# Nanobody mutations against a DUF433 domain-containing protein

The nanobody covered a patch of loops and helices on a DUF433 domain-containing protein, where aromatic and other hydrophobic side chains lay beside an arginine and a glutamate. All structures and binding changes here were computed with a model, not measured.

Target sequence: MDWRERITVDPEVMGGRPCIRGMRFPVATLLQLLKHQTPEEILQEFPYLEREDLEAALDFAAYLAEGREMVL

Starting nanobody: QVQLQESGGGLVQAGGSLRLSCAASGNISGIDYMGWYRQAPGKEREFVAGIYYGTIYYADSVKGRFTISRDNAKNTVYLQMNSLKPEDTAVYYCAAQNVARMKAYWGQGTQVTVSS

In silico complex, binder last:
Amino acid sequence: MDWRERITVDPEVMGGRPCIRGMRFPVATLLQLLKHQTPEEILQEFPYLEREDLEAALDFAAYLAEGREMVL
Amino acid sequence: QVQLQESGGGLVQAGGSLRLSCAASGNISGIDYMGWYRQAPGKEREFVAGIYYGTIYYADSVKGRFTISRDNAKNTVYLQMNSLKPEDTAVYYCAAQNVARMKAYWGQGTQVTVSS
Repeated sequence: MDWRERITVDPEVMGGRPCIRGMRFPVATLLQLLKHQTPEEILQEFPYLEREDLEAALDFAAYLAEGREMVL
Repeated sequence: QVQLQESGGGLVQAGGSLRLSCAASGNISGIDYMGWYRQAPGKEREFVAGIYYGTIYYADSVKGRFTISRDNAKNTVYLQMNSLKPEDTAVYYCAAQNVARMKAYWGQGTQVTVSS
């Protein structure tokens, strides 16, 4: 899955922070939730999220962790 | 600070209906989502229905029977519960979320009991 299909950067949304599908939901927030909750728990509490969003957030984080620049 | 007050719970026979209300007050700017969750004794809390910026979501177990709506002028969400089953018996909680601040607010809950 290509995280670029689900992670957006838009100056009008959260000041350009990477967010999920144009929503006011930062990737950083989703990653923080994953520290304390299972994917199933997150999808129950946040019904507007999809499992693919969680996968995309993790793929994005892995991409950045390899020292690559974000090209949007 | 956001306060949520649920009302409308009670005892009803199977096949009956109830309408729950949740009024939000306080600093409600920045609330992205309001929704209903329920918890039966000995079970984990589960999602029932929610509204995110006008988009509506339902748990599969309630689709076609429950309807969520919102009155923005009153900052109130409603849950119309029709064709109630004993399996719907639970404490129903209203929740509101400010995702940007990682804040979730919960009501105290209202009991819904469906007798067979």

Residues are numbered sequentially along each chain, without an antibody numbering scheme. Each variant was made from, and compared with, the best design so far, called the incumbent.

## Y53→W + Y57→M + Q97→M

This variant was predicted to weaken binding greatly. In the starting nanobody, Q97 in CDR3 hydrogen-bonded to the target's E45 backbone and Y48, a role methionine is poorly equipped for. In CDR2, Y57 lay against target P47 and Y48, while Y53 grazed target R24. The variant could not be placed reliably, so its contacts were unknown.

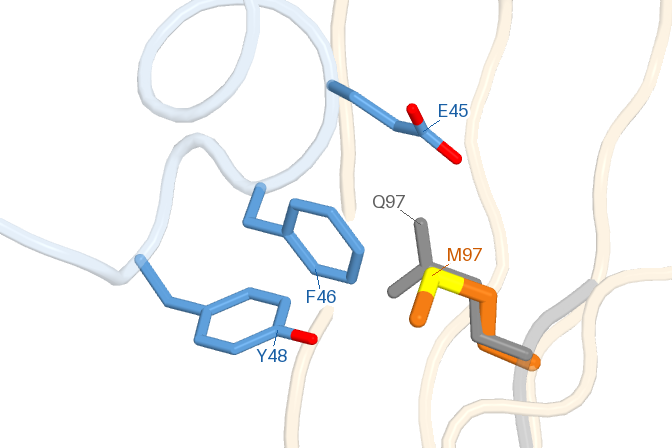
Q97→M laid onto the earlier design's pose near target E45, F46 and Y48, with the old side chain gray, the new one orange and target residues blue. Only one of the repeated predictions is pictured each time, with dashes for its possible hydrogen bonds; the text follows the consensus of the predictions, so the two can differ.

## Y33→F + M102→A + A104→T

Predicted binding was greatly improved, and this variant became the incumbent. In CDR1, F33 kept the tyrosine's contacts with target P47 and Y48. In CDR3, M102 had rested on target T29 and Q32, whereas A102 met the hydrophobic L33 and F46. T104 hydrogen-bonded to target E45, which alanine had only brushed.

The binder's A100 also gained a backbone hydrogen bond to target T29, and its V99 reached target Y48. A smaller residue at 102 may have let the loop settle closer, although no mutation was tested alone.

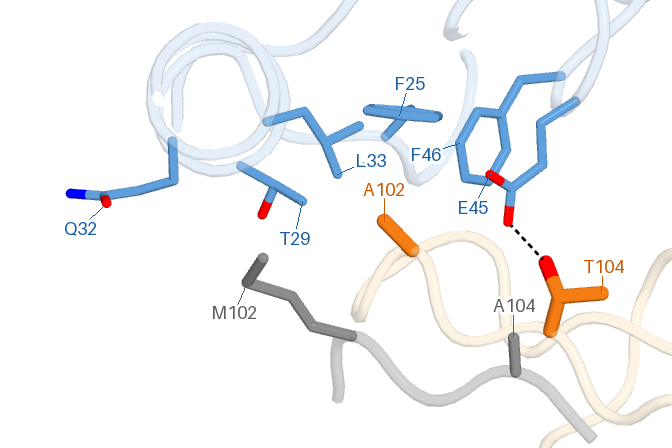
M102→A and A104→T with target T29, Q32, L33, E45 and F46.

## Y57→W + Q97→I

The pair was predicted to diminish binding sharply, and no dependable complex emerged. Isoleucine could not supply Q97's hydrogen bonds to target E45 and Y48, and tryptophan added bulk where Y57 had met Y48. Either could have been responsible.

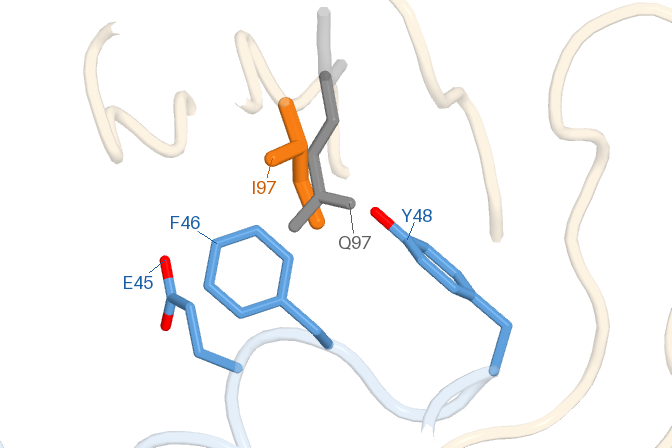
Q97→I with target E45, F46 and Y48.

## Y52→R + Y57→S

Predicted binding was much reduced. In CDR2, R52 kept the tyrosine's contact with target M23 and added Y48, but S57 no longer reached the target consistently. Losing the ring at 57 probably hurt, as might placing a charge against this hydrophobic surface.

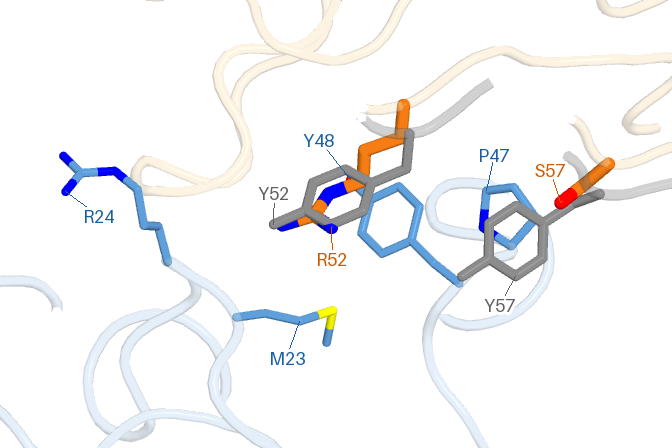
Y52→R and Y57→S with target M23, R24, P47 and Y48.

## F33→L + Y57→W + T104→I

Together these mutations were predicted to weaken binding severely. They changed both F33 and Y57, which lay against target Y48, and removed the hydroxyl that bonded T104 to target E45. The variant's position was too uncertain to show which change mattered.

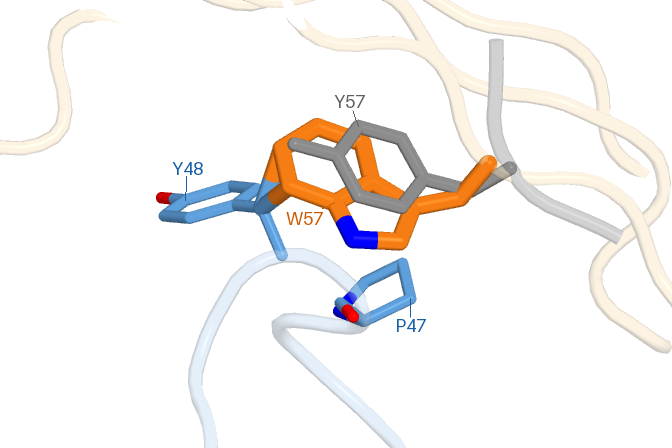
Y57→W with target P47 and Y48.

## Y52→W + Y53→G + V99→F

This combination was predicted to diminish binding greatly. W52 still touched target M23, G53 made no lasting contact, and the binder's D32 formed a salt bridge with target R24. In CDR3, F99 added target M23 and R24 to valine's partners, F25 and Y48.

However, binder F33 lost target P47, A102 lost target F46, and the binder's framework residue F47 lost its backbone hydrogen bond to target Q44. The added bulk may have pushed the nanobody out of place.

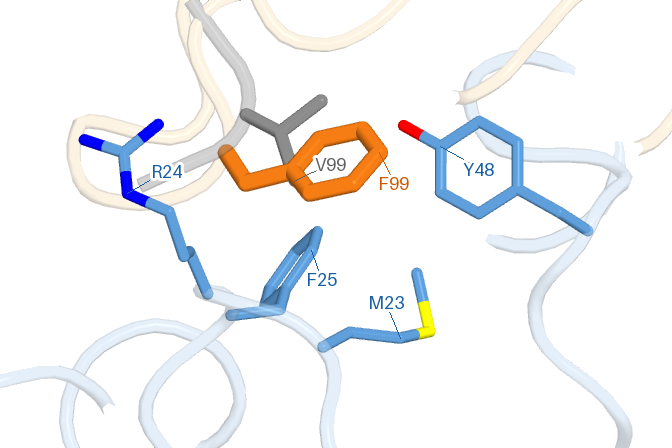
V99→F with target M23, R24, F25 and Y48.

## Y57→W + Q97→L + A100→E

Predicted binding fell steeply, and the model found no trustworthy arrangement. Leucine removed the polar group at 97, and Y57 again became larger. A100 had touched target M14 and made backbone hydrogen bonds to target R24 and T29, a close approach that may leave little room for glutamate.

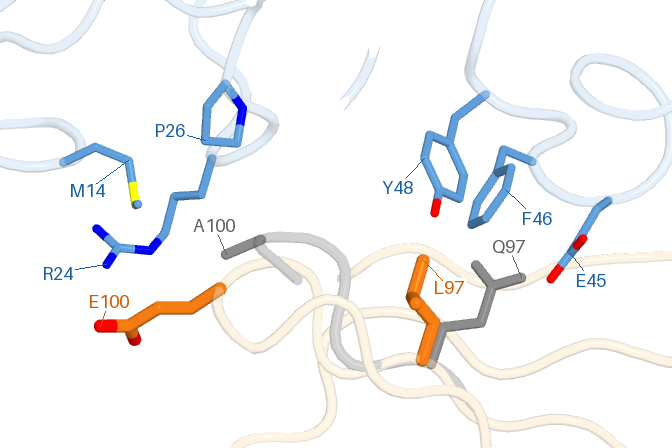
Q97→L and A100→E laid onto the earlier design's pose near target M14, R24, E45, F46 and Y48.

## Y52→W + K103→L + T104→S

Predicted binding was essentially unchanged, and the incumbent stayed. W52 extended from target M23 to R24, F25 and Y48, while S104 preserved the hydrogen bond to target E45. Neither lysine nor leucine at 103 in CDR3 engaged the target steadily. Losses elsewhere, including binder V99 against target Y48 and A100 against target M14, may have offset the broader contact.

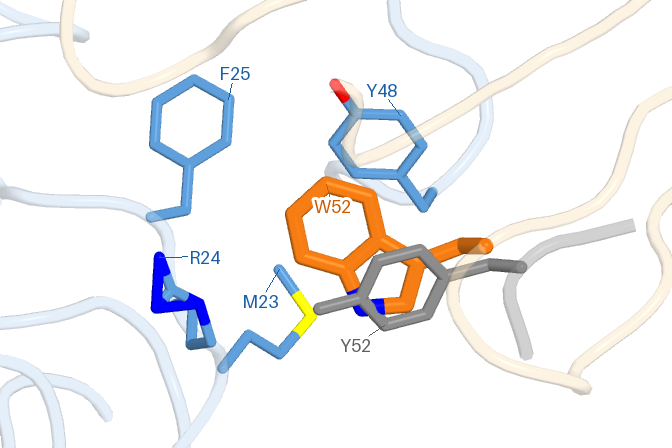
Y52→W with target M23, R24, F25 and Y48.

## F33→L + Y53→R + Y57→Q

A large reduction in binding was predicted. The binder's L33 kept target Y48 but lost P47. Q57 left target Y48 to touch P47 and hydrogen-bond to its backbone, and R53 brought a positive charge near target R24. Repulsion and the loss of aromatic packing were both plausible causes.

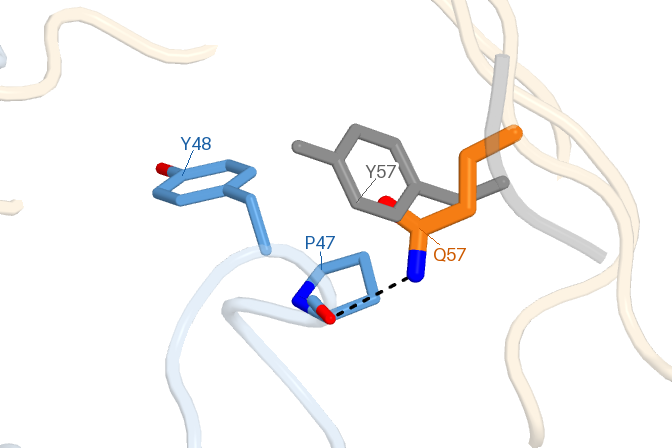
Y57→Q with target P47 and Y48.

## Q97→F + A100→W

These mutations were predicted to weaken binding substantially. F97 lay against the target's F25, T29, L33 and F46 but gave up the hydrogen bonds to E45 and Y48. W100 touched target M14 and R17, without alanine's backbone bonds to R24 and T29. More hydrophobic contact apparently did not make up for the polar anchors of CDR3.

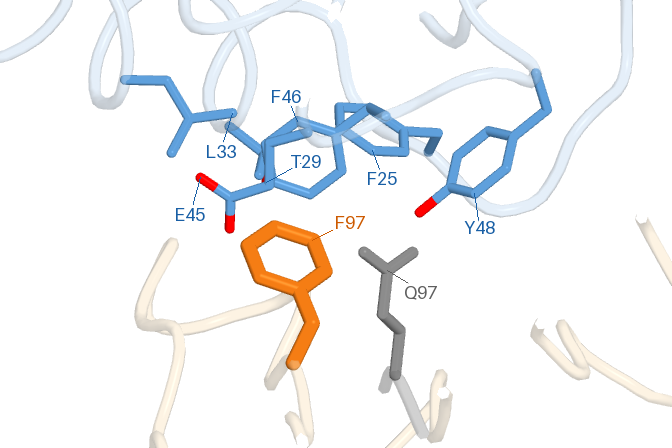
Q97→F with target F25, T29, L33, E45, F46 and Y48.

## F33→L + V99→W

Predicted binding was reduced. W99 spread across the target's M23, R24, F25, F46 and Y48, and hydrogen-bonded to Y48. However, the binder's L33 again missed target P47, framework Y37 lost its packing against target E45, and A100 left target M14. The large ring seemed to come at the expense of fit elsewhere, although leucine could also account for the decline.

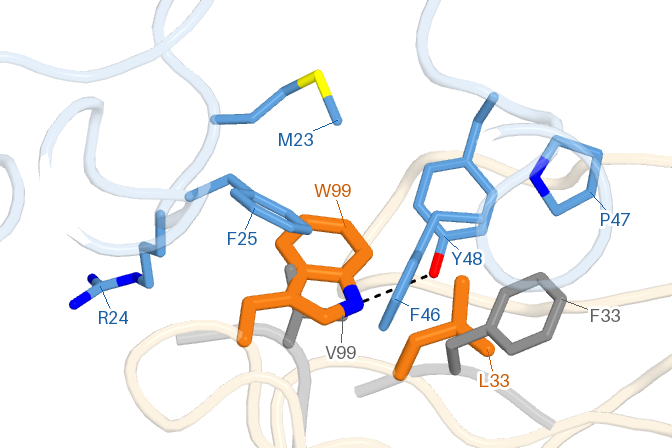
F33→L and V99→W with target M23, R24, F25, F46, P47 and Y48.

## F33→L + A102→S

This pair was predicted to diminish binding considerably. Leucine once more touched target Y48 without P47, and S102 kept target L33 but lost F46. A hydroxyl probably suited that hydrophobic spot less well than alanine's methyl group. A new hydrogen bond from binder Y53 to target R24 did not compensate.

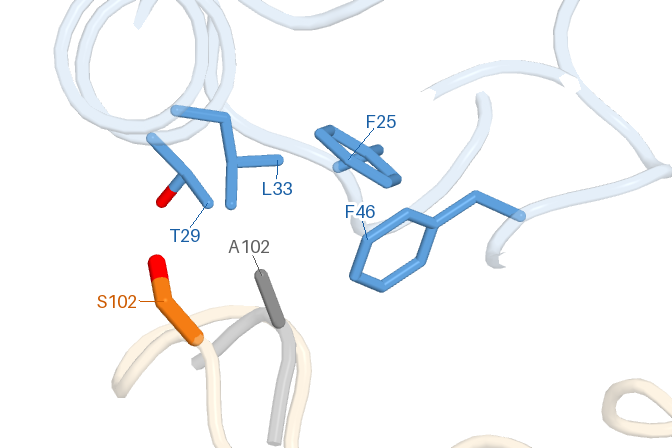
A102→S with target F25, T29, L33 and F46.

## V99→F + A100→F + T104→R

Predicted binding was far lower, with no reliable placement of the nanobody. Rings replaced the small V99 and A100, which had sat against target F25, Y48 and M14, so crowding was a possible cause. Arginine could in principle pair with target E45 in place of threonine, but there was no evidence that it did.

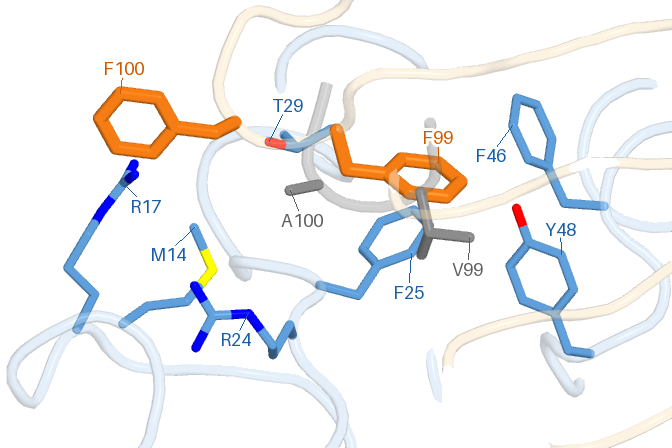
V99→F and A100→F with target M14, R24, F25, T29 and Y48.

## Y52→F + Y57→F + T104→L

The variant was predicted to weaken binding greatly. F52 still met target M23 and added Y48, and F57 stayed against Y48. L104 touched target E45 but could not hydrogen-bond to it. That lost bond was a likely contributor, since serine had retained it in a variant with no predicted penalty. The tyrosine hydroxyls may also have mattered, though the contacts did not show how.

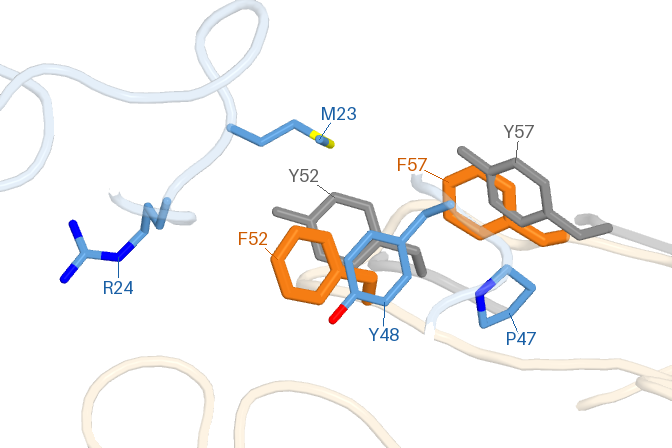
Y52→F and Y57→F with target M23, R24, P47 and Y48.

## R101→H + A102→Y

These CDR3 mutations were predicted to diminish binding. R101 had only skimmed target T29, and histidine made no stable contact. Y102 lay against target T29 and Q32, much as the original methionine had, instead of L33 and F46. The ring was probably too large for alanine's site.

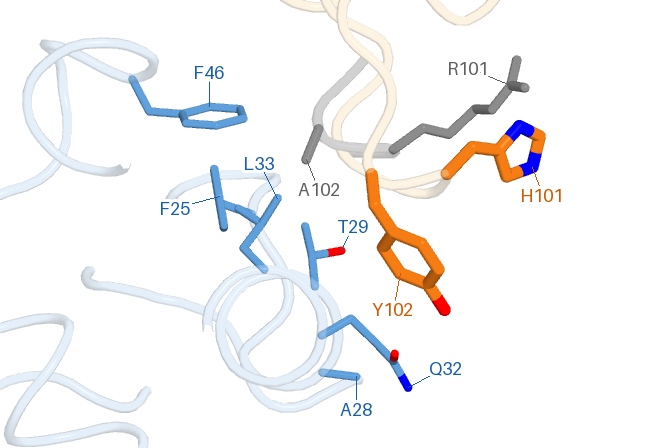
R101→H and A102→Y with target T29, Q32, L33 and F46.

## Y53→G + A102→M

Predicted binding was reduced. G53 gave up tyrosine's marginal contact with target R24. The restored M102 touched target T29, Q32 and L33 but not F46, while binder V99 lost target Y48 and Y37 lost its packing against target E45. This again suggested that a long side chain at 102 disturbed the fit.

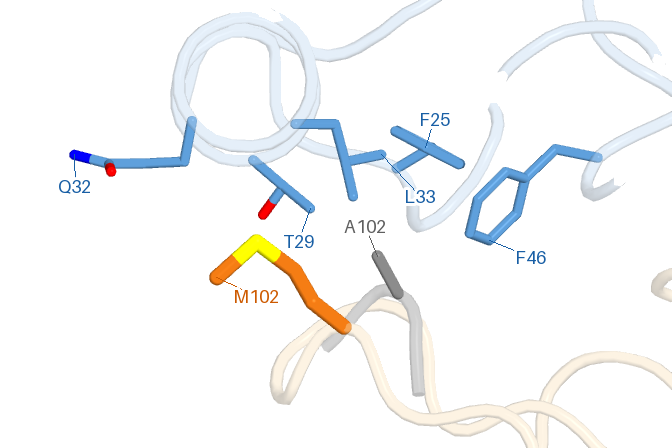
A102→M with target F25, T29, Q32, L33 and F46.

## M34→V + Y53→G

This pair was predicted to strengthen binding, and it became the incumbent. Position 34 in CDR1 had no steady target contact before or after, and G53 had none either. Instead, the binder's D32 gained a salt bridge with target R24.

Removing the tyrosine may have given these charges room to meet. The bridge had appeared with Y53→G + Y52→W + V99→F, but not with Y53→G + A102→M, so glycine did not guarantee it. An indirect effect of V34 remained possible.

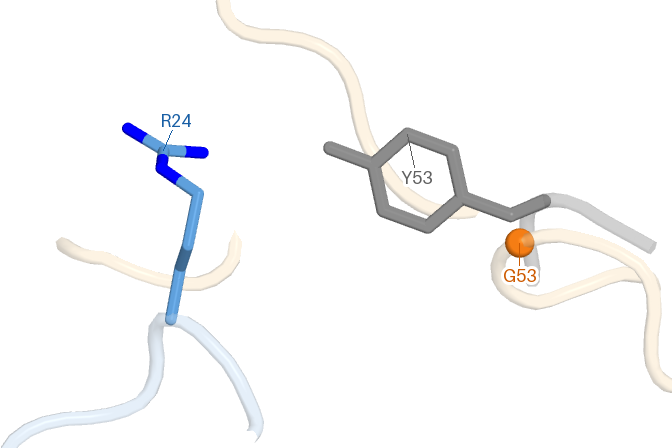
Y53→G with target R24.

## The resulting design and what the target wants

The best design overall carried Y33→F + M34→V + Y53→G + M102→A + A104→T. Its predicted binding was greatly improved over the starting nanobody, and its interface was modelled with confidence.

Final nanobody: QVQLQESGGGLVQAGGSLRLSCAASGNISGIDFVGWYRQAPGKEREFVAGIYGGTIYYADSVKGRFTISRDNAKNTVYLQMNSLKPEDTAVYYCAAQNVARAKTYWGQGTQVTVSS

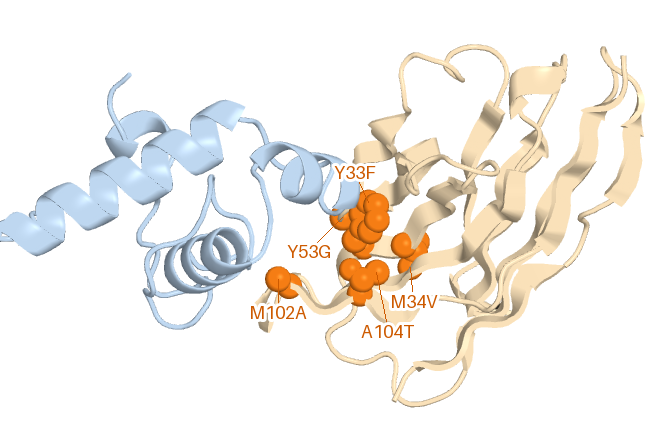
The whole final complex, with the target pale blue, the binder pale orange and side chains that differ from the start as orange spheres.

The predictions favored a binder that surrounded the target's Q44 to Y48 stretch with rings and hydrogen bonds. On the binder, F33 covered target P47 and Y48, Y57 met Y48, and Y52 met M23 and Y48. Framework Y37 and F47 bonded to target E45 and Q44, respectively. Q97 supplied polar contacts to target E45 and Y48, and a small hydroxyl-bearing residue at 104 engaged E45.

Elsewhere in CDR3, the predictions favored compact, nonpolar side chains: V99 against target F25 and Y48, A100 against M14 with its backbone bonded to R24 and T29, and A102 against L33 and F46. At the edge, they favored the binder's acidic D32 paired with target R24, alongside glycine at 53.

Because mutations came in groups, the cautions are inferences. Predicted binding fell in every variant with a hydrophobic residue at 97, a replacement for Y57, leucine at 33, no hydroxyl at 104, or a larger side chain at 99, 100 or 102. Those changes are the ones to avoid, even where they add contact with the target.